A phenylalanine, its ring exposed on a helix rich in arginine and lysine, is the most distinctive residue of this site on a DUF488 domain-containing protein from an unclassified Methanosarcina.

Target sequence: MEVKMLLETDFAHLKENISKNTEARFYVIMQHPPKYVRFNQIQECRILSPSDELLQKYKFGSVTWDGFKKKYLNDLKNPIARARIKFIAQESKVHDVYLVSDCDSEDYCYRILLQDAIENFK

Starting minibinder, 68 residues: SMEEEIEKLSKEAKEKIAEGKPEEAYEIAKKLYDLAQDAAYITGNFSEYEDYIDFAALVVFLYEESQQ

Backbone model:
Amino acid sequence: MEVKMLLETDFAHLKENISKNTEARFYVIMQHPPKYVRFNQIQECRILSPSDELLQKYKFGSVTWDGFKKKYLNDLKNPIARARIKFIAQESKVHDVYLVSDCDSEDYCYRILLQDAIENFK
Amino acid sequence: SMEEEIEKLSKEAKEKIAEGKPEEAYEIAKKLYDLAQDAAYITGNFSEYEDYIDFAALVVFLYEESQQ
């Protein structure tokens, strides 16, 4: 009885997590990801990334974390974003799925918000 | 080629939507989603196929929501 999981990683650990789990799927959720070594388990899914504007507002203090959360979760109500969330939720039942992004703060990362949104779709 | 088949499936799904045949569009979109995902994995060029994947996912999602 295998439990498939929705997980997260940053780019520093991406290669390690691919090596540990060759059947996992990886979704890069950044508008402008750093350069990384491509593997066939990785895809980019920009519709699930916060906008550049929202990220800049948070980085420069124009919005609080609570304001960021509210705006980002509202942006995920976009029908294409909802569709991609549903597909990822279904995939995570049969594959381990990693959400991939770098976050500037150890306590405040949008990967957790997206992870919760996907889990609530299950 | 995979790219030619992806373009064909995308065109066909759009045609079925325009014709008011959502179940046929749904079946085509499921194939398109799988094929575009496979092509992206094989080539490693996900940006080329991201729009096809998004479109296919939307068509499948909207039809399935309509059946609830």
């Amino acid at each position: 009885m295998e439990v498939k999981m929705l997980l997260e990683t940053d780019f520093a650990h991406l290669k390690e997590n691919i090596s540990k789990n060759t059947e996992a799927r990886f979704y890069v959720i950044m508008q402008h990801p750093p350069k990384y070594v491509r593997f066939n388990q990785i895809q980019e899914c920009r519709i699930l990334s916060p906008s550049d504007e929202l990220l800049q507002k948070y980085k420069f203090g124009s919005v609080t974390w609570d304001g960021f959360k509210k705006k980002y979760l509202n942006d995920l109500k976009n029908p294409i974003a909802r569709a991609r969330i549903k597909f990822i939720a279904q995939e995570s039942k049969v594959h381990d799925v990693y959400l991939v992004s770098d976050c500037d703060s150890e306590d405040y990362c949008y990967r957790i918000l997206l992870q919760d949104a996907i889990e609530n779709f299950k | 080629s995979m790219e030619e088949e992806i373009e064909k499936l995308s065109k066909e799904a759009k045609e079925k939507i325009a014709e008011g045949k959502p179940e046929e569009a749904y079946e085509i979109a499921k194939k398109l989603y799988d094929l575009a995902q496979d092509a992206a994995y094989i080539t490693g060029n996900f940006s080329e196929y991201e729009d096809y994947i998004d479109f296919a996912a939307l068509v499948v999602f909207l039809y399935e929501e309509s059946q609830q």

That phenylalanine is target F87, and binder Y33, A57 and V60 gather around it. The binder's third helix runs along target residues P79 to F87 and also reaches R46, while its second helix meets the region around target Q43. Each design makes one or more substitutions in the running best. All structures and outcomes here are computed predictions about the interface, not measurements.

## Design 1: Y33I/E64Q

Y33I/E64Q makes the modelled interaction weaker. On binder helix 2, isoleucine still lies against target F87. On helix 3, glutamine replaces the salt bridge to target K86 with a hydrogen bond. Losing the charge pair is a plausible cost, although the two substitutions are not separated here.

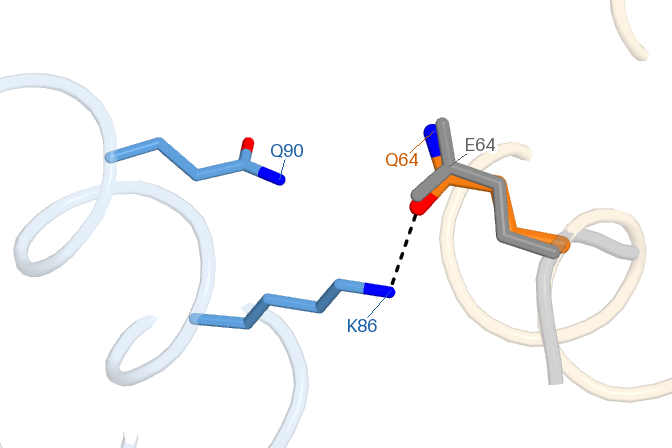
E64Q beside target K86 and Q90, with the old side chain in gray, the new one in orange and target residues in blue. In every panel, a dashed line is a polar contact in that particular model; the description keeps to bonds found in a majority of the models.

## Design 2: L58T

L58T gives a poorer predicted binder. The leucine on helix 3 rests against target P79 and I80, whereas threonine only grazes I80 and A83. A short, polar side chain probably covers this nonpolar patch less well.

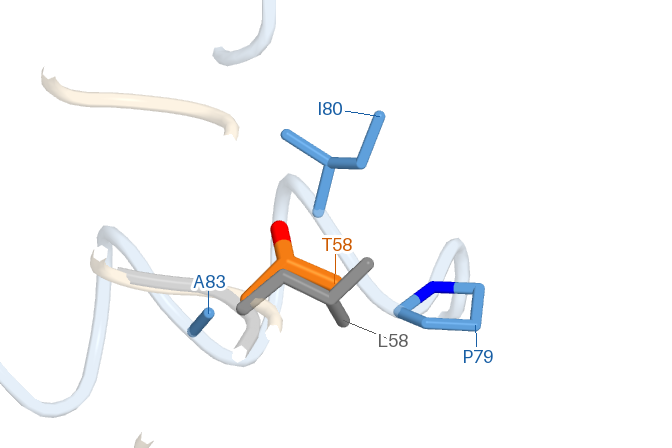
L58T with target P79, I80 and A83.

## Design 3: E64Y

The predicted effect of E64Y is strongly negative. The salt bridge to target K86 disappears, and tyrosine finds no lasting partner. A new bridge from binder E65 to target R82 does not make up the difference. Together with design 1, this suggests that position 64 is best served by a negative charge facing the lysine.

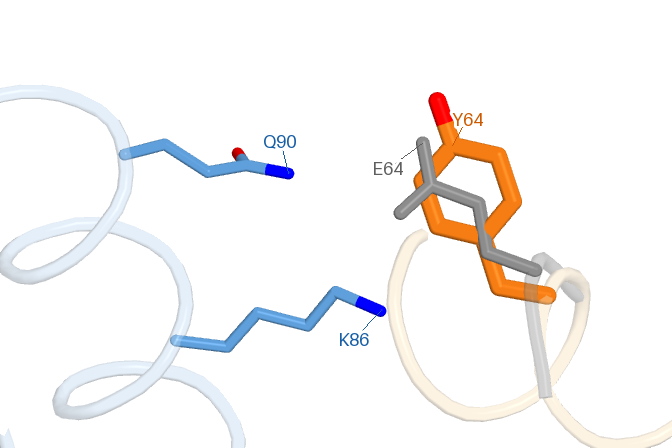
E64Y near target K86 and Q90.

## Design 4: Y33M

Y33M leaves the modelled interaction about the same, so the starting design remains the running best. Methionine contacts target F87 as tyrosine does, while small packing gains and losses appear elsewhere. A flexible hydrophobic side chain can apparently stand in for the ring.

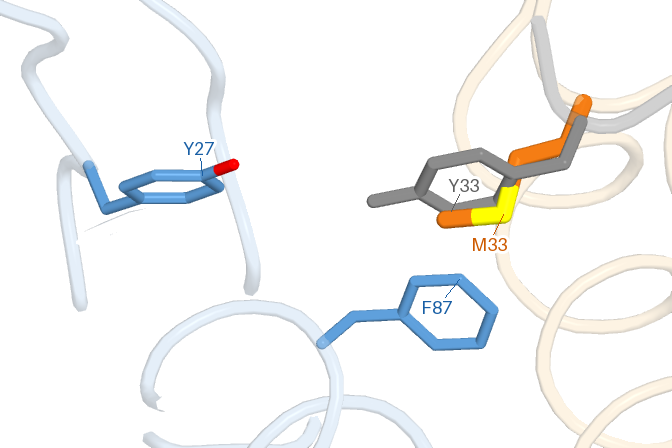
Y33M with target Y27 and F87.

## Design 5: Y33A/E50H

With Y33A/E50H, the modelled interaction gets much weaker. The binder cannot be placed reliably, so only the old contacts offer clues. Alanine removes the ring that meets target F87, and histidine removes the helix 3 carboxylate that pairs with target R46. Either loss, or both, could be responsible.

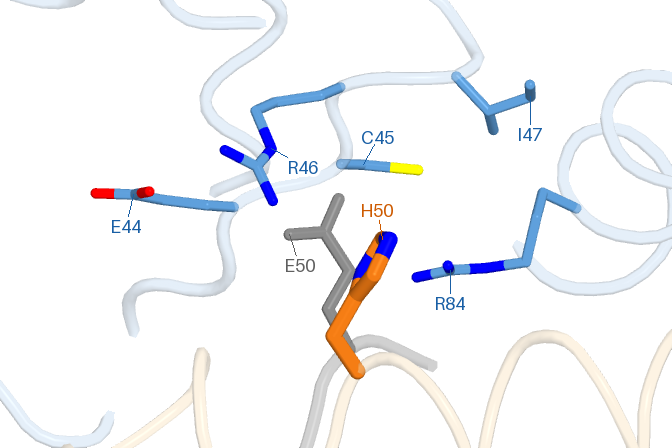
E50H among target E44, C45, R46, I47 and R84.

## Design 6: F61I/E64P

F61I/E64P is a far poorer predicted binder, with no dependable model of the complex. In the running best, binder F61 spreads over target R82, A83 and K86, a surface that the smaller isoleucine may not cover. Proline removes the charge facing K86 and, lacking a backbone NH, may also distort the end of helix 3.

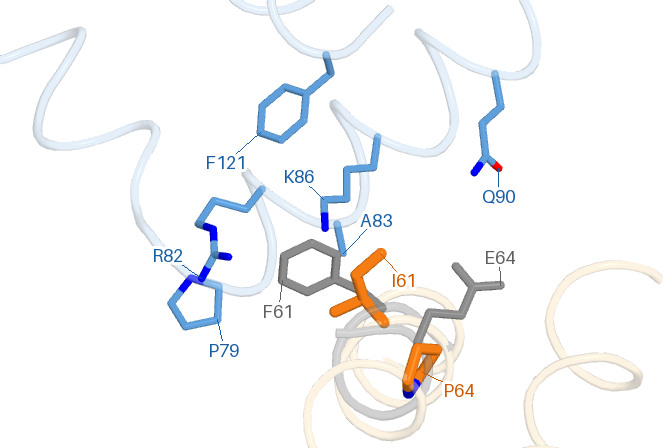
F61I/E64P with target residues including R82, A83 and K86.

## Design 7: A57L/F61Y

A57L/F61Y makes the modelled interaction stronger and becomes the running best. Both positions lie on helix 3. Leucine keeps alanine's contact with target F87 and also reaches R84, while tyrosine preserves the ring's packing against target R82, A83 and K86.

Elsewhere, binder Y33 gains a hydrogen bond to target Q43 and binder Y41 gains one to the backbone of target N40, though binder V60 leaves F87. Fuller packing by leucine is a reasonable explanation, but the gain belongs to the pair.

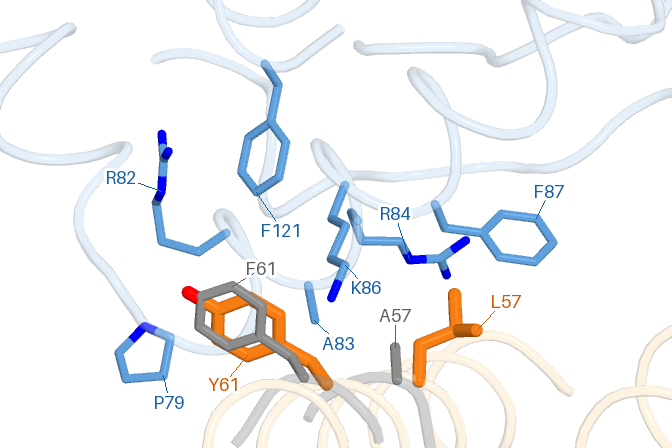
A57L/F61Y with target residues including R82, A83, R84, K86 and F87.

## Design 8: S47Q

S47Q has a positive predicted effect and is carried forward. Near the start of helix 3, serine only brushes target E44 and R46, whereas glutamine settles against R46. Its extra length probably lets it meet the arginine while keeping a polar tip suited to these charged surroundings. The hydrogen bond from binder Y41 to target N40 is lost along the way.

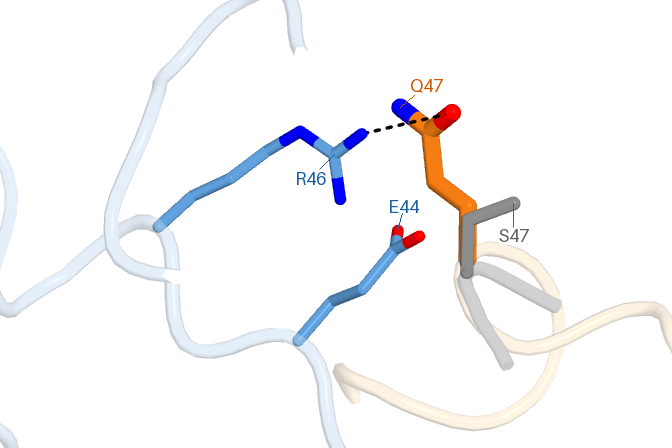
S47Q beside target E44 and R46.

## Design 9: Q47D/L58P

Q47D/L58P weakens the modelled interaction greatly, and the binder's position becomes uncertain. Aspartate might seem a good partner for target R46, but it is shorter than the glutamine that reaches it. Proline takes away the leucine covering target P79 and I80 and is likely to disrupt the middle of helix 3. With both changes present, aspartate cannot be judged separately.

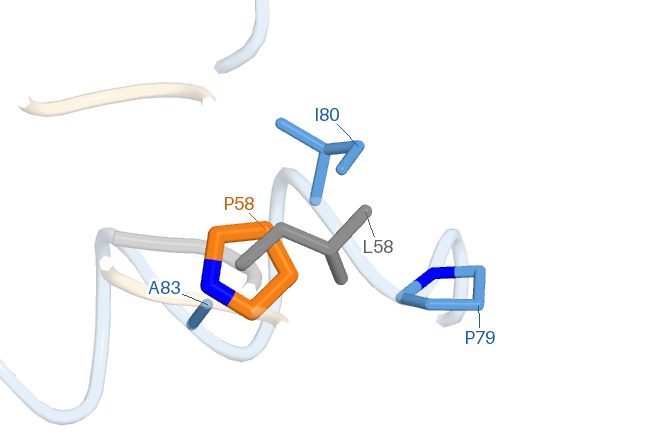
L58P with target P79, I80 and A83.

## Design 10: I53L/L57G

The predicted effect of I53L/L57G is strongly negative, and no trustworthy binding arrangement emerges. Beforehand, binder I53 touches target R84, and binder L57 touches both R84 and F87. Leucine at 53 keeps the hydrophobic character but changes its shape. Glycine at 57 removes the side chain and tends to loosen a helix, making it the likelier cause, though an unproven one.

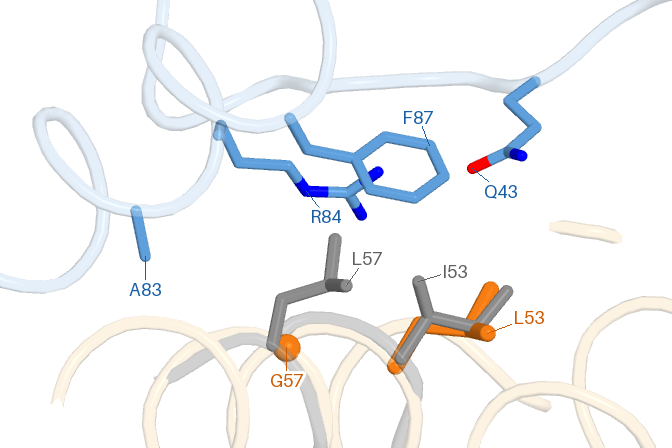
I53L/L57G laid onto the earlier design's pose, with target Q43, A83, R84 and F87.

## Design 11: Y33E

Y33E produces a much poorer predicted binder. In the running best, tyrosine lies against target F87 and hydrogen-bonds to target Q43. Glutamate loses that bond and scarcely reaches the ring. Since methionine is tolerated in design 4, the likely problem is exchanging hydrophobic surface for a charge beside F87.

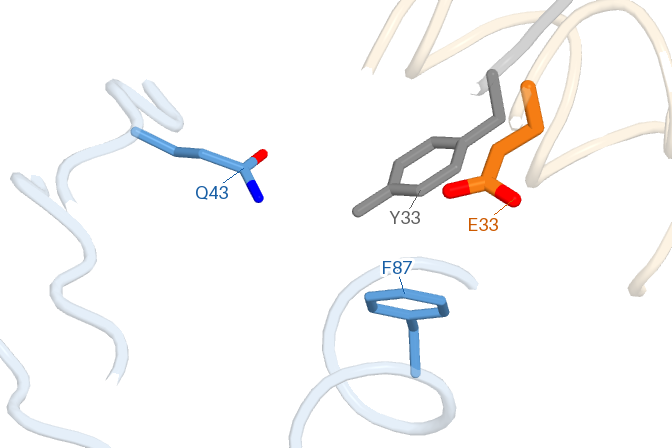
Y33E near target Q43 and F87.

## Design 12: Y33F/F46P

Y33F/F46P is a better predicted binder and takes over as the running best. Phenylalanine keeps the contact with target F87 but cannot hydrogen-bond to Q43, so the hydroxyl appears dispensable. At binder position 46, the old ring touches target R38, I42 and E44, and proline touches R38, Q43 and E44. Binder E50 gains a backbone hydrogen bond to target R84, while binder Q37 loses its bond to target Q43.

Unlike positions 58 and 64, position 46 sits at the start of helix 3, where proline is generally well accommodated. That may explain why it fits, although neither substitution can be credited alone.

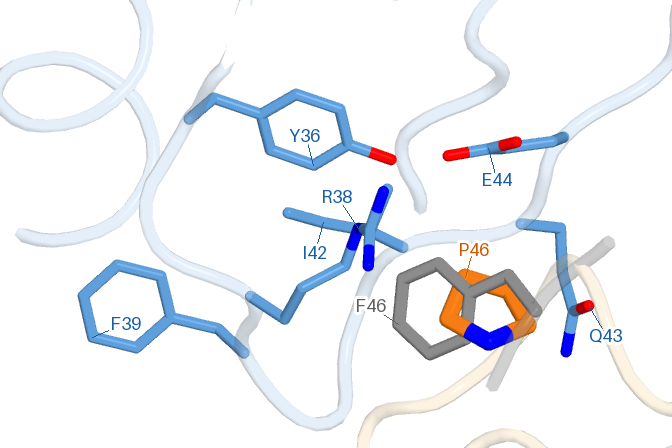
F46P with target residues including R38, I42, Q43 and E44.

## Design 13: Y41H/L57A

Under Y41H/L57A, the modelled interaction gets weaker. On helix 2, binder Y41 spans target R25, N40, Q41 and Q43. Histidine retains only N40, adding a hydrogen bond to its backbone. Alanine at 57 still meets target F87, and binder V60 returns to that ring, but binder E50 loses its backbone bond to target R84. Both side chains shrink, so reduced coverage may outweigh the new contacts.

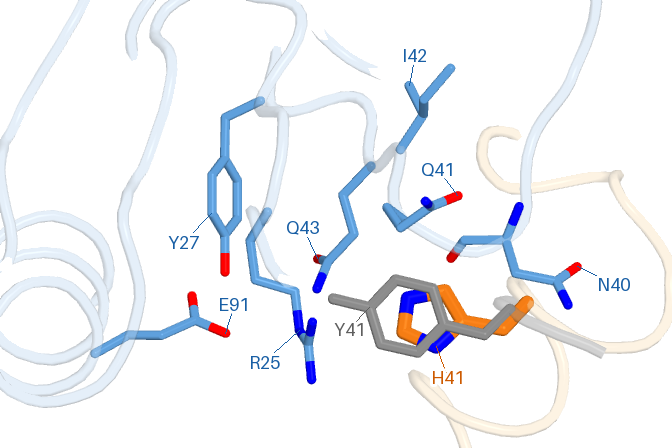
Y41H with target residues including R25, N40, Q41 and Q43.

## Design 14: L57Y/L58W

L57Y/L58W has a large negative predicted effect, leaving the binding geometry unresolved. In the running best, binder L57 meets target F87 and binder L58 meets target P79 and I80. Adjacent bulky rings may not fit where the two helices lie so close, so the gain in design 7 is no general argument for larger side chains.

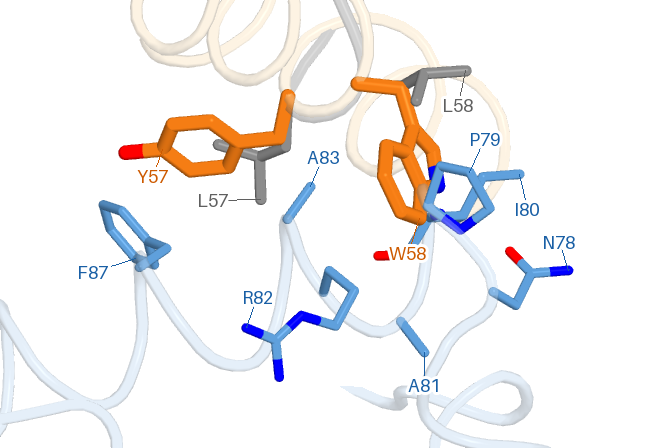
L57Y/L58W laid onto the earlier design's pose, with target residues including P79, I80, A83 and F87.

## Design 15: E50K

E50K makes the modelled interaction far weaker. Binder E50 forms a salt bridge with target R46 and a hydrogen bond to its backbone, despite sitting near the negative charge of target E44. Lysine might be expected to suit E44, yet no convincing complex is predicted. The probable reason is that it loses the carboxylate's interactions and brings a positive charge close to target R46 and R84.

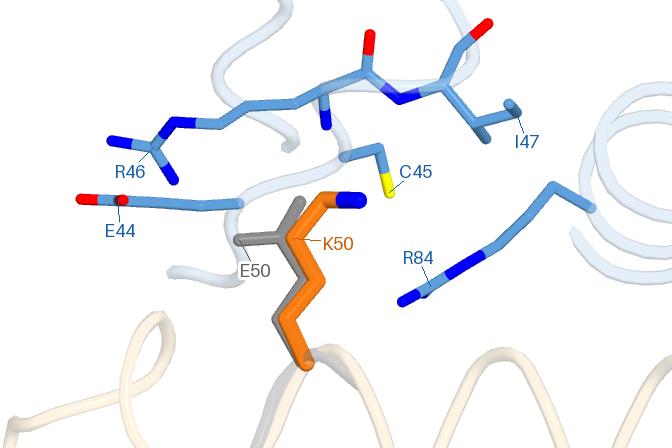
E50K laid onto the earlier design's pose, with target E44, C45, R46, I47 and R84.

## Design 16: D54S/L57E

D54S/L57E is a much poorer predicted binder, and its placement on the target is unclear. On helix 3, D54 pairs with target R84 and leans on I80, and serine cannot supply that charge. Glutamate at 57 puts a carboxylate where leucine meets target F87, recalling design 11. Both changes plausibly contribute.

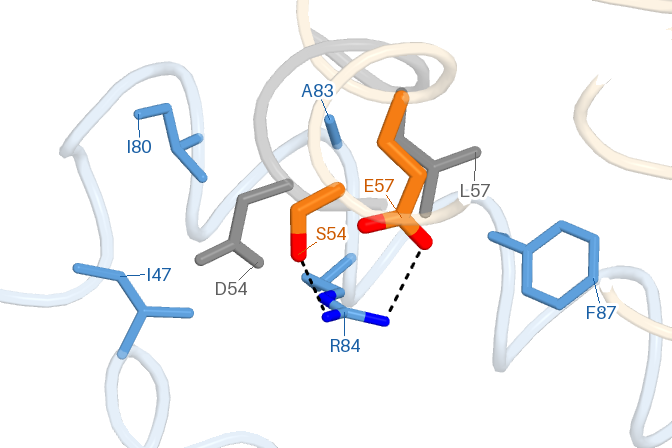
D54S/L57E with target I47, I80, A83, R84 and F87.

## The final design

The overall best is design 12, which carries Y33F/F46P/S47Q/A57L/F61Y and is a far better predicted binder than the start.

Final sequence: SMEEEIEKLSKEAKEKIAEGKPEEAYEIAKKLFDLAQDAAYITGNPQEYEDYIDFALLVVYLYEESQQ

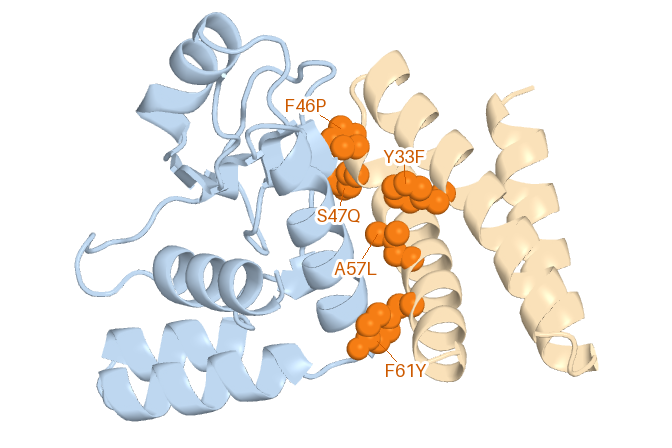
The whole final complex, with the target in pale blue, the binder in pale orange and the side chains that differ from the start as orange spheres.

## What the target wants

The predictions favor hydrophobic packing along the target helix. Target F87 is best met by a sizeable, uncharged side chain at binder position 33 and a moderate one, such as leucine, at 57. Leucine at 58 suits target P79 and I80, and an aromatic ring at 61 covers target R82, A83 and K86. Toward the other end of the interface, the favored binder has tyrosine at 41, proline at 46 and glutamine at 47. The preferences at 41, 46, 57 and 61 rest only on paired substitutions.

The predictions also favor acidic side chains opposite the target's basic ones: binder E50 with target R46, binder E64 with target K86 and, on less direct evidence, binder D54 with target R84. They disfavor removing or reversing these charges, placing a carboxylate against F87, and putting a short polar residue at 58. The paired substitutions further caution against proline or glycine within the body of helix 3, and against bulky rings at both 57 and 58.